# A minibinder against a catshark lectin-like protein

The starting design is a helical minibinder of 88 residues that lays its first helix across an acidic surface of its target, a lectin-like protein from the catshark Scyliorhinus. All structures and outcomes here are computed predictions, and real binding may differ.

Target: MKSDMEKRIHNNGNHQCPQVDKRLCPEGVVHFGHCFTFVSQKMDWKSAEAHCQNLAPGSHLASIHCKKQHDIILSMIPKVKEKHMTTWIGMHDIKTEGIHVWIDDSPTDFAKWYPGEPNNEGNEDCVQIIDKKTIGWNDESCRLKYPFICSHKLSCS

Starting design: SIKTMRRILKRLIFKLPDEMVEEFMNDFLKKHGLPPSDEPYQALAELRKDPEMLRKLFNELVSNPEIREYLEKEFGKEEFEEMVREAQ

In silico complex, binder last:
């Protein structure tokens, strides 16, 4: 059991979430008030999103908004033969082909496309992280099965 | 169609080990009198924009015995053959 000491809520004059309580993210990694969870089960993209939604209220396939967040997410992805596993994230163009958006409706303010991507070859494209000599994002058929990253905002109360 | 061939080519390439892609691209560039490249995935992305080069890339990839054996193992023989038929 974890020690009886509780983590203190820190309110430094701003509306900020309290310090991390790992009990709220037991199978994942906490970063800036979000719990990220790697799910090793291979699912098509829509099934992966549904799985994320069942993990916690407000949970979705993860969105990525800066390089630091991307690096944290990469650190969670297991490696096979020294390569990060190909992994679904929450970006897709299902509603409007060629217009990629996050399933959690967050702004599309960061991208790390693999060279030559997206190539927009198909009706429903979903986005995955790939590791082929370099790391980047690839658009692929949403029906293919891969492991995935879920994310949800941690409660302040 | 050309779009289908591009999509399937990418899927096959991204399934291969990096070393196998590097060897294939070195051989391909040399065979077709193209400049060598230390960036095989970037070269692939540029070459596949040309429909004639795309067709050569695809046909030579799926005809390579070592690559074919690897892809048949990874996807299953029936599924791999279906992808090849769909691209053609």
């Amino acid at each position: 059991m974890k020690s009886d000491m509780e983590k203190r809520i820190h309110n430094n004059g701003n509306h900020q979430c309290p310090q991390v309580d790992k009990r709220l993210c037991p199978e994942g990694v906490v970063h800036f008030g979000h719990c990220f969870t790697f799910v090793s089960q291979k699912m098509d993209w829509k099934s992966a999103e549904a799985h994320c939604q069942n993990l916690a209220p407000g949970s979705h396939l993860a969105s990525i908004h800066c390089k630091k967040q991307h690096d944290i997410i990469l650190s969670m992805i297991p490696k096979v033969k020294e390569k990060h596993m190909t992994t679904w994230i929450g970006m897709h163009d299902i509603k409007t082909e060629g217009i990629h958006v996050w399933i959690d409706d967050s702004p599309t303010d960061f991208a790390k496309w693999y060279p030559g991507e997206p190539n927009n070859e198909g009706n429903e494209d979903c986005v995955q992280i790939i590791d082929k000599k370099t790391i980047g994002w690839n658009d692929e058929s949403c029906r293919l099965k891969y492991p995935f990253i879920c994310s949800h905002k941690l409660s302040c109360s | 169609s050309i779009k289908t061939m591009r999509r399937i080519l990418k899927r096959l390439i991204f399934k291969l080990p990096d070393e196998m892609v590097e060897e294939f691209m070195n051989d391909f560039l040399k065979k077709h009198g193209l400049p060598p490249s230390d960036e095989p995935y970037q070269a692939l992305a540029e070459l596949r924009k040309d429909p004639e080069m795309l067709r050569k890339l695809f046909n030579e990839l799926v005809s390579n015995p070592e690559i074919r054996e690897y892809l048949e193992k990874e996807f299953g023989k029936e599924e791999f053959e279906e992808m090849v038929r769909e691209a053609q």

On binder helix 1, K3, R6 and R7 rest against target E121, K10 forms salt bridges with target E117 and D139, and R11 pairs with target E140. Binder F14 lies on a patch made of target Y114, I130 and N138. On helix 2 the charges reverse: D18 pairs with target K83 and K132, and E22 with target K133. Helix 3 brings P40 and Y41 against that same K133, while its R48 reaches target E117.

Each variant is compared with its parent, the best design so far.

## The target's K133, E140 and Y114 patch

The first variant, E22D, shortens the binder glutamate that leans on target K133 and pairs with its charge. It ranks about level with the parent and is not kept. Aspartate gives up the packing but retains the salt bridge, suggesting that charge matters more than length here.

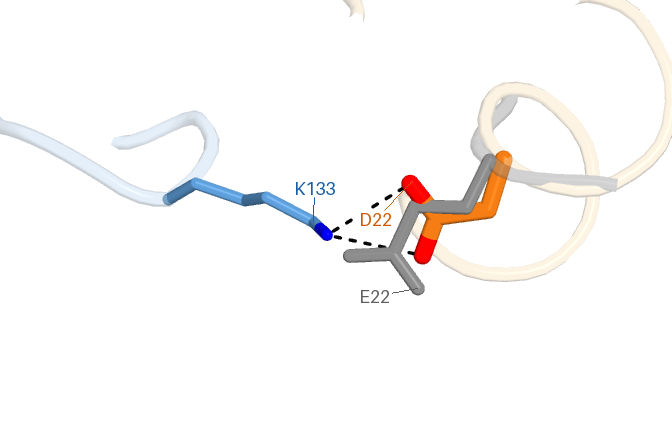
E22D beside target K133, with the old side chain in gray, the new one in orange and the target in blue. The close-ups each come from a single predicted structure, whose polar contacts are dashed; the description keeps to bonds found in a majority of the models.

R11K and R48L change the binder arginines that pair with target E140 and E117, respectively; R11 also lies against target L144. This variant scores far below the parent. No reliable placement on the target emerges. Leucine cannot form a salt bridge and lysine lacks arginine's broad, flat tip, so either mutation could be responsible.

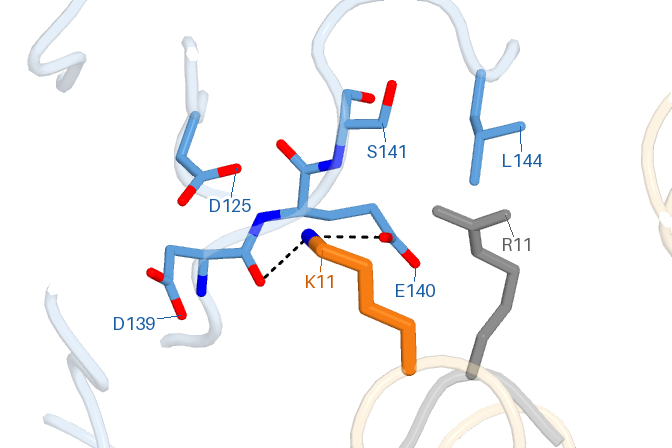
R11K with target D125, D139, E140, S141 and L144.

Next, E22Y replaces the partner of target K133 with an aromatic ring, and A45S adds a hydroxyl where helix 3 grazes target P115 and G116. Predicted binding is much weaker. The binder's position becomes uncertain. Losing the negative charge is a plausible cause, though the serine's effect cannot be separated from it.

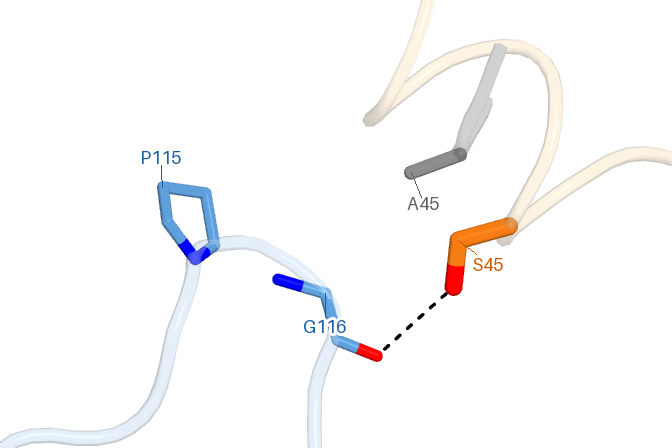
A45S near target P115 and G116.

F14M removes the ring lying on target Y114, I130 and N138, while L16Q changes a loop residue whose backbone hydrogen-bonds to target K132. The pair ranks lower than the parent. The binder now sits differently, with M14 against target G122 and S141 and Q16 making no lasting contact. Flexible methionine may hold the original patch less well, or a polar glutamine may unsettle the loop.

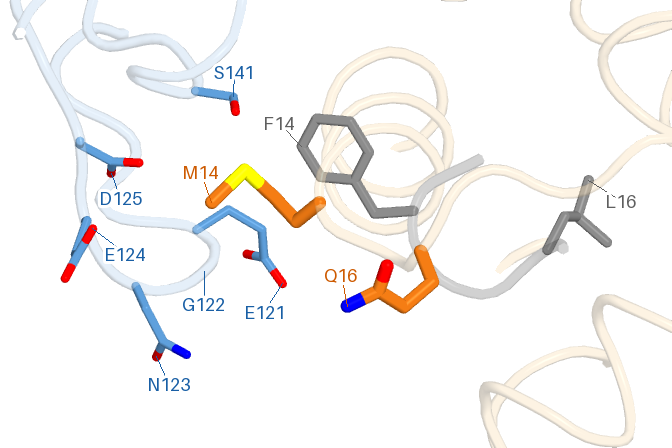
F14M and L16Q near target E121 through D125 and S141, with the old binder laid onto the new pose.

R11H, on its own, replaces the arginine that meets target E140 and L144. It scores far below the parent, and the prediction settles on no clear binding arrangement. Histidine is shorter and mostly uncharged at neutral pH, so the site probably needs both reach and positive charge.

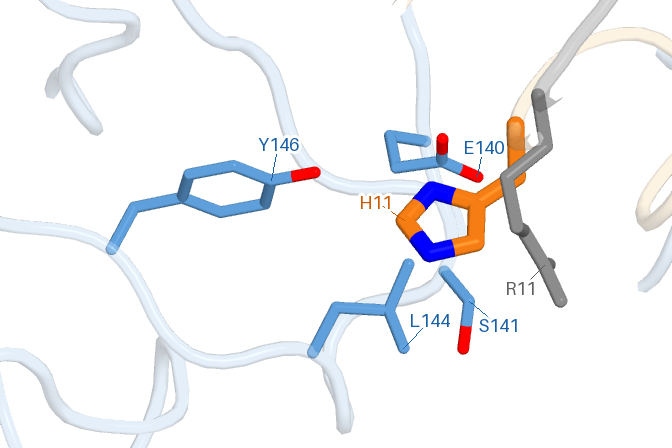
R11H with target E140, S141, L144 and Y146.

## Helix 1 and the target's acidic loops

K3R changes the lysine resting on target E121. With it come E22D, opposite target K133, and N64D, in a binder loop with no stable target contact. The variant ranks higher and becomes the parent. R3 makes salt bridges to target E97 and E121, and D22 keeps the bridge to K133. Arginine's longer reach is a tempting explanation, but the gain belongs to the three mutations together.

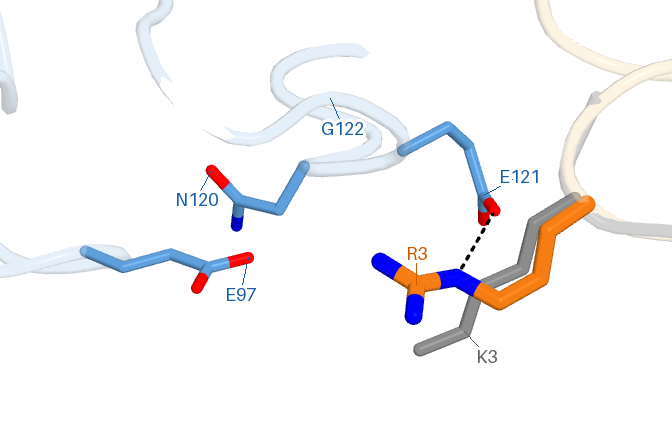
K3R with target E97, N120, E121 and G122.

R6M and R11F put hydrophobic side chains where arginines meet target E121 and the E140 and L144 site, while Q42R adds a charge at the edge of target P115. This combination is predicted to bind far more weakly. It yields no trustworthy complex. Stripping positive charge from a helix that faces acids is the likely problem, although R42 may contribute.

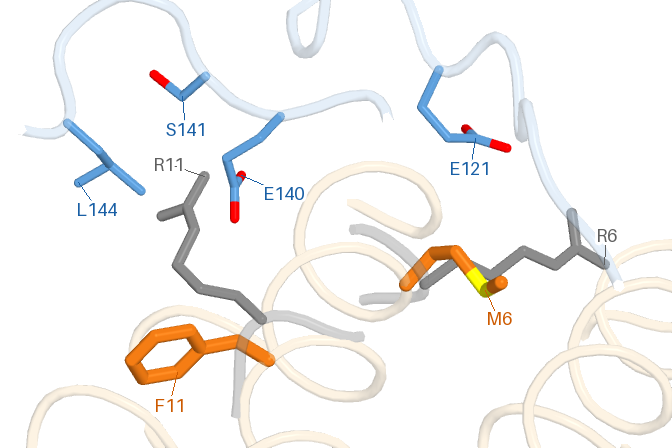
R11F and R6M with target E121, E140, S141 and L144.

K10R alters a lysine that bridges target E117 and D139 and hydrogen-bonds to N119, N138 and the D139 backbone. It is joined by I13W, at a residue just brushing target K132, and P40E, at the proline against target K133. The result ranks far lower. R10 keeps the E117 bridge but loses the D139 bridge and the N119 hydrogen bond. W13 still only brushes K132, E40 pairs with K133, and binder R48 moves from target E117 to E121. Arginine may fit poorly in a polar site suited to lysine's compact tip, but the other mutations could also disturb the fit.

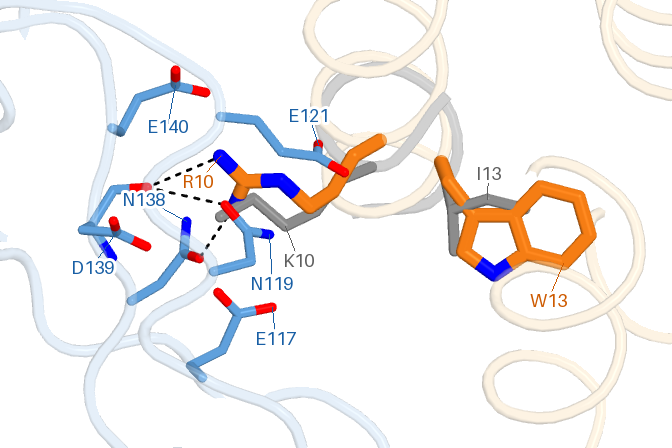
K10R and I13W with target E117, N119, E121, N138, D139 and E140.

## Behind the interface and along its rim

M25F and A43V enlarge hydrophobic residues on binder helices 2 and 3, neither in steady contact with the target. The variant scores above the parent, and both mutations are carried forward. The new side chains also stay off the target, but binder R11 now packs against its partner E140. Better packing within the binder might steady the interface, although direct contacts do not explain the gain.

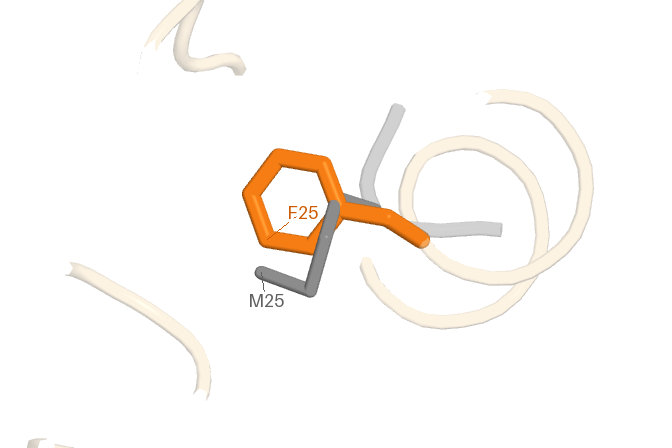
M25F, with no target residue close enough to be drawn.

R3K reverts the arginine that bridges target E97 and E121, alongside I13V and E79Q at residues that skim target K132 and R143, respectively. The ranking is essentially unchanged, and the parent stays. K3 merely rests on E121, while V13 and Q79 make no consistent contact. The salt bridges at position 3 therefore look dispensable here, which is a reason not to credit K3R alone for the earlier gain.

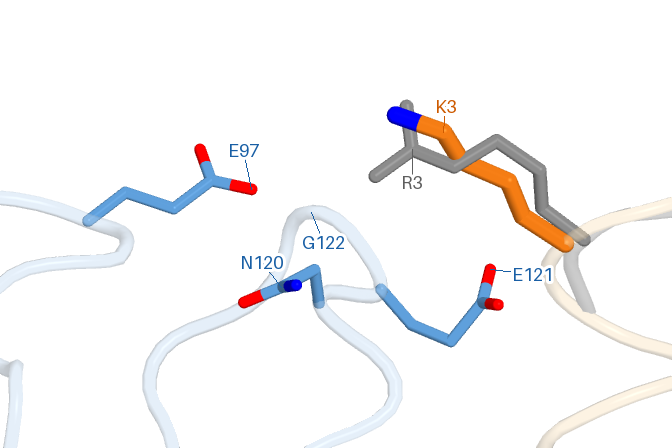
R3K with target E97, N120, E121 and G122.

L12F places a ring at a helix 1 position that does not engage the target. This variant is predicted to bind more tightly and becomes the parent. F12 makes no steady target contact either, but its neighbor R11 no longer sits close to the like charge of target R143. The larger side chain may adjust the helix enough to ease that repulsion.

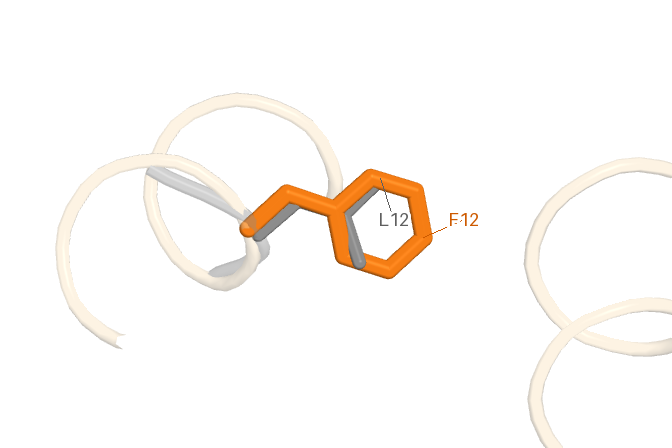
L12F, with no target residue near enough to show.

## Around the target's K133, E121 and Y114

D22M exchanges the aspartate paired with target K133 for an uncharged side chain. The variant ranks far lower, with no dependable position on the target. Because this mutation comes alone, and glutamate and aspartate perform alike, negative charge appears to be what position 22 supplies.

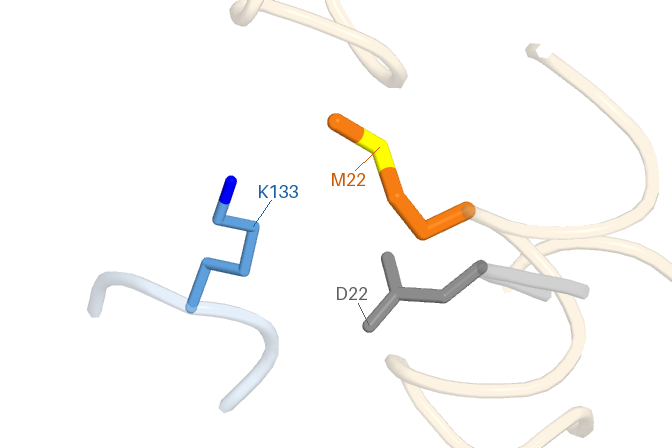
D22M beside target K133.

R6F replaces an arginine that, in this parent, both lies against target E121 and forms a salt bridge with it. Binding is predicted to be much weaker. F6 turns to target N119, binder R48 picks up E121, and binder P40 loses contact with target K133. A ring cannot complement the acid, and the rearranged contacts apparently do not compensate.

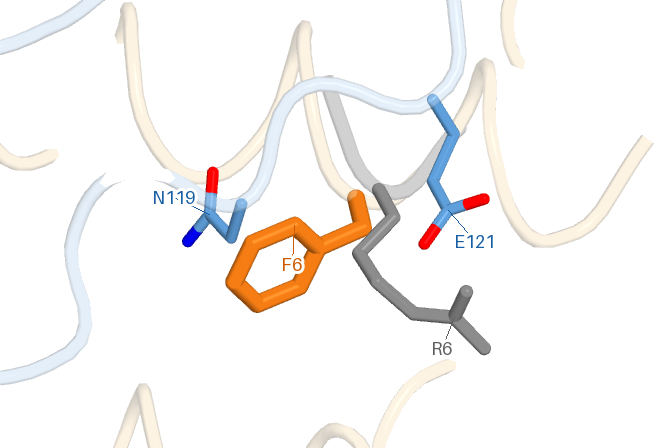
R6F with target N119 and E121.

D22K, P40Y and Y41W all alter binder residues that meet target K133; Y41 also lies against target Y114 and K132. Together they score far below the parent. The binder cannot be placed with any certainty. K22 would be expected to repel K133, and the bulkier rings may add crowding.

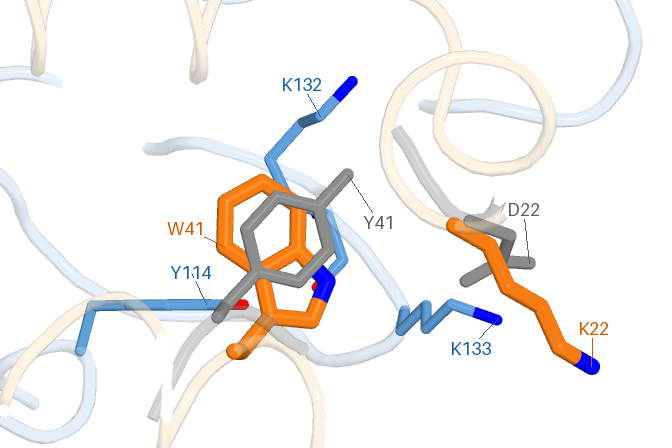
Y41W and D22K near target Y114, K132 and K133, with the variant laid onto the parent's pose.

R6K and R7L change the arginines at target E121, of which R7 also touches G122, and F14Y adds a hydroxyl to the ring on the target's Y114 patch. This set ranks far lower. K6 touches E121 without a salt bridge, and L7 hardly reaches it. Y14 stays on the patch and hydrogen-bonds to target E117 and, through its backbone, K132. The looser hold on E121 may outweigh these additions, or burying the hydroxyl may carry its own cost.

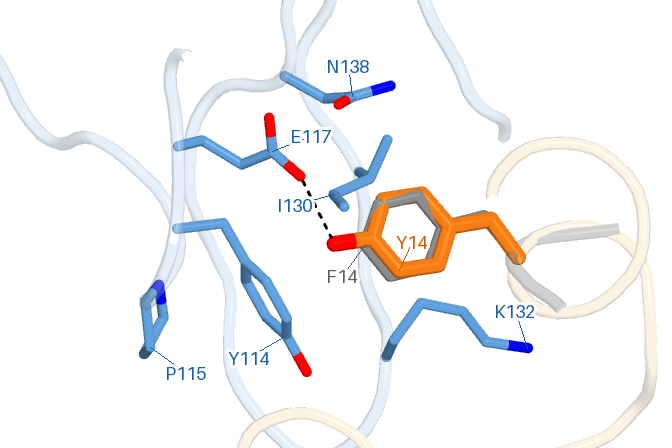
F14Y with target Y114, P115, E117, I130, K132 and N138.

L16F enlarges the loop residue whose backbone bonds to target K132. It scores far below the parent. That bond survives, and binder Y41 gains a hydrogen bond to target E117. However, binder R7 and K10 lose their packing against target E121 and E117, and binder D18 loses its bond to the target K133 backbone. The side chain at position 16 probably helps set how the flanking helices meet the target.

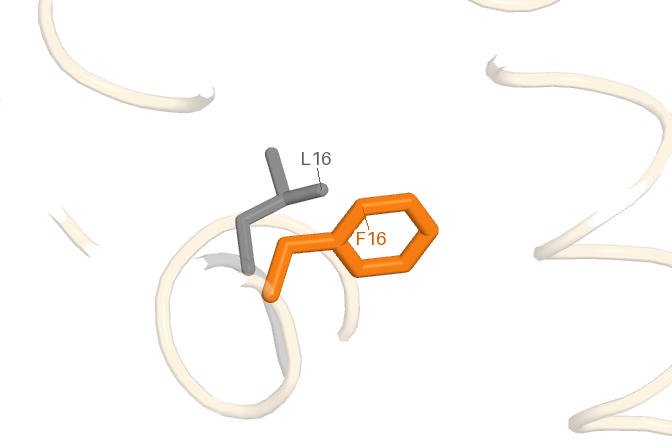
L16F, with no target residue within drawing distance.

R3K changes the arginine now paired with target E97, and Y41F removes the hydroxyl from the ring against target Y114, K132 and K133. The variant is predicted to bind far more weakly. K3 rests on target E121, F41 keeps Y114 but trades the lysines for target E117, and binder F14 slips off Y114 and N138. Since R3K is tolerated in an earlier combination, suspicion falls on the missing hydroxyl, though no variant isolates it.

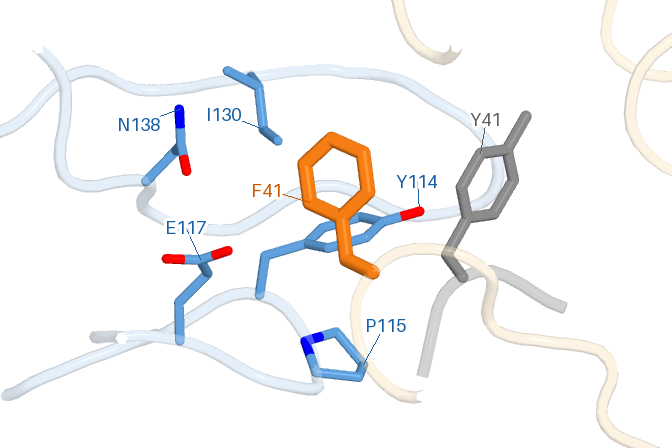
Y41F near target Y114, P115, E117, I130 and N138, with the old binder laid onto the new pose.

## The interface as a whole

The best design is the parent established by L12F. It carries K3R, L12F, E22D, M25F, A43V and N64D, ranks far higher than the starting design, and has a confidently predicted interface.

Final design: SIRTMRRILKRFIFKLPDEMVDEFFNDFLKKHGLPPSDEPYQVLAELRKDPEMLRKLFNELVSDPEIREYLEKEFGKEEFEEMVREAQ

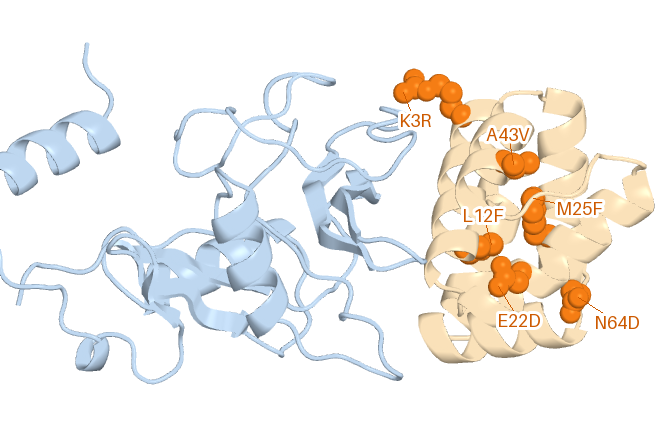
The final complex, with the target in pale blue, the binder in pale orange and side chains that differ from the start as orange spheres.

The predictions favor a binder whose charges mirror the target's. On helix 1, that means arginine at position 6 for target E121, arginine at 11 for target E140 and L144, and probably lysine at 10 for target E117 and D139. Position 3 seems to accept either lysine or arginine. On helix 2, position 22 needs aspartate or glutamate for target K133, while D18, never varied, pairs with target K83 and K132.

Between these charged regions, the predictions favor binder F14 and Y41 against the target's Y114 patch, although that evidence comes from combined mutations. Larger hydrophobic residues away from the target are also favored, with phenylalanine at 12 and the pair F25 and V43.

The changes to avoid are removing charge at binder positions 6, 11 or 22 and replacing L16 with a bulky ring. Even mild swaps at the main contacts, between lysine and arginine or phenylalanine and tyrosine, deserve caution, because the variants containing them are predicted to bind far more weakly.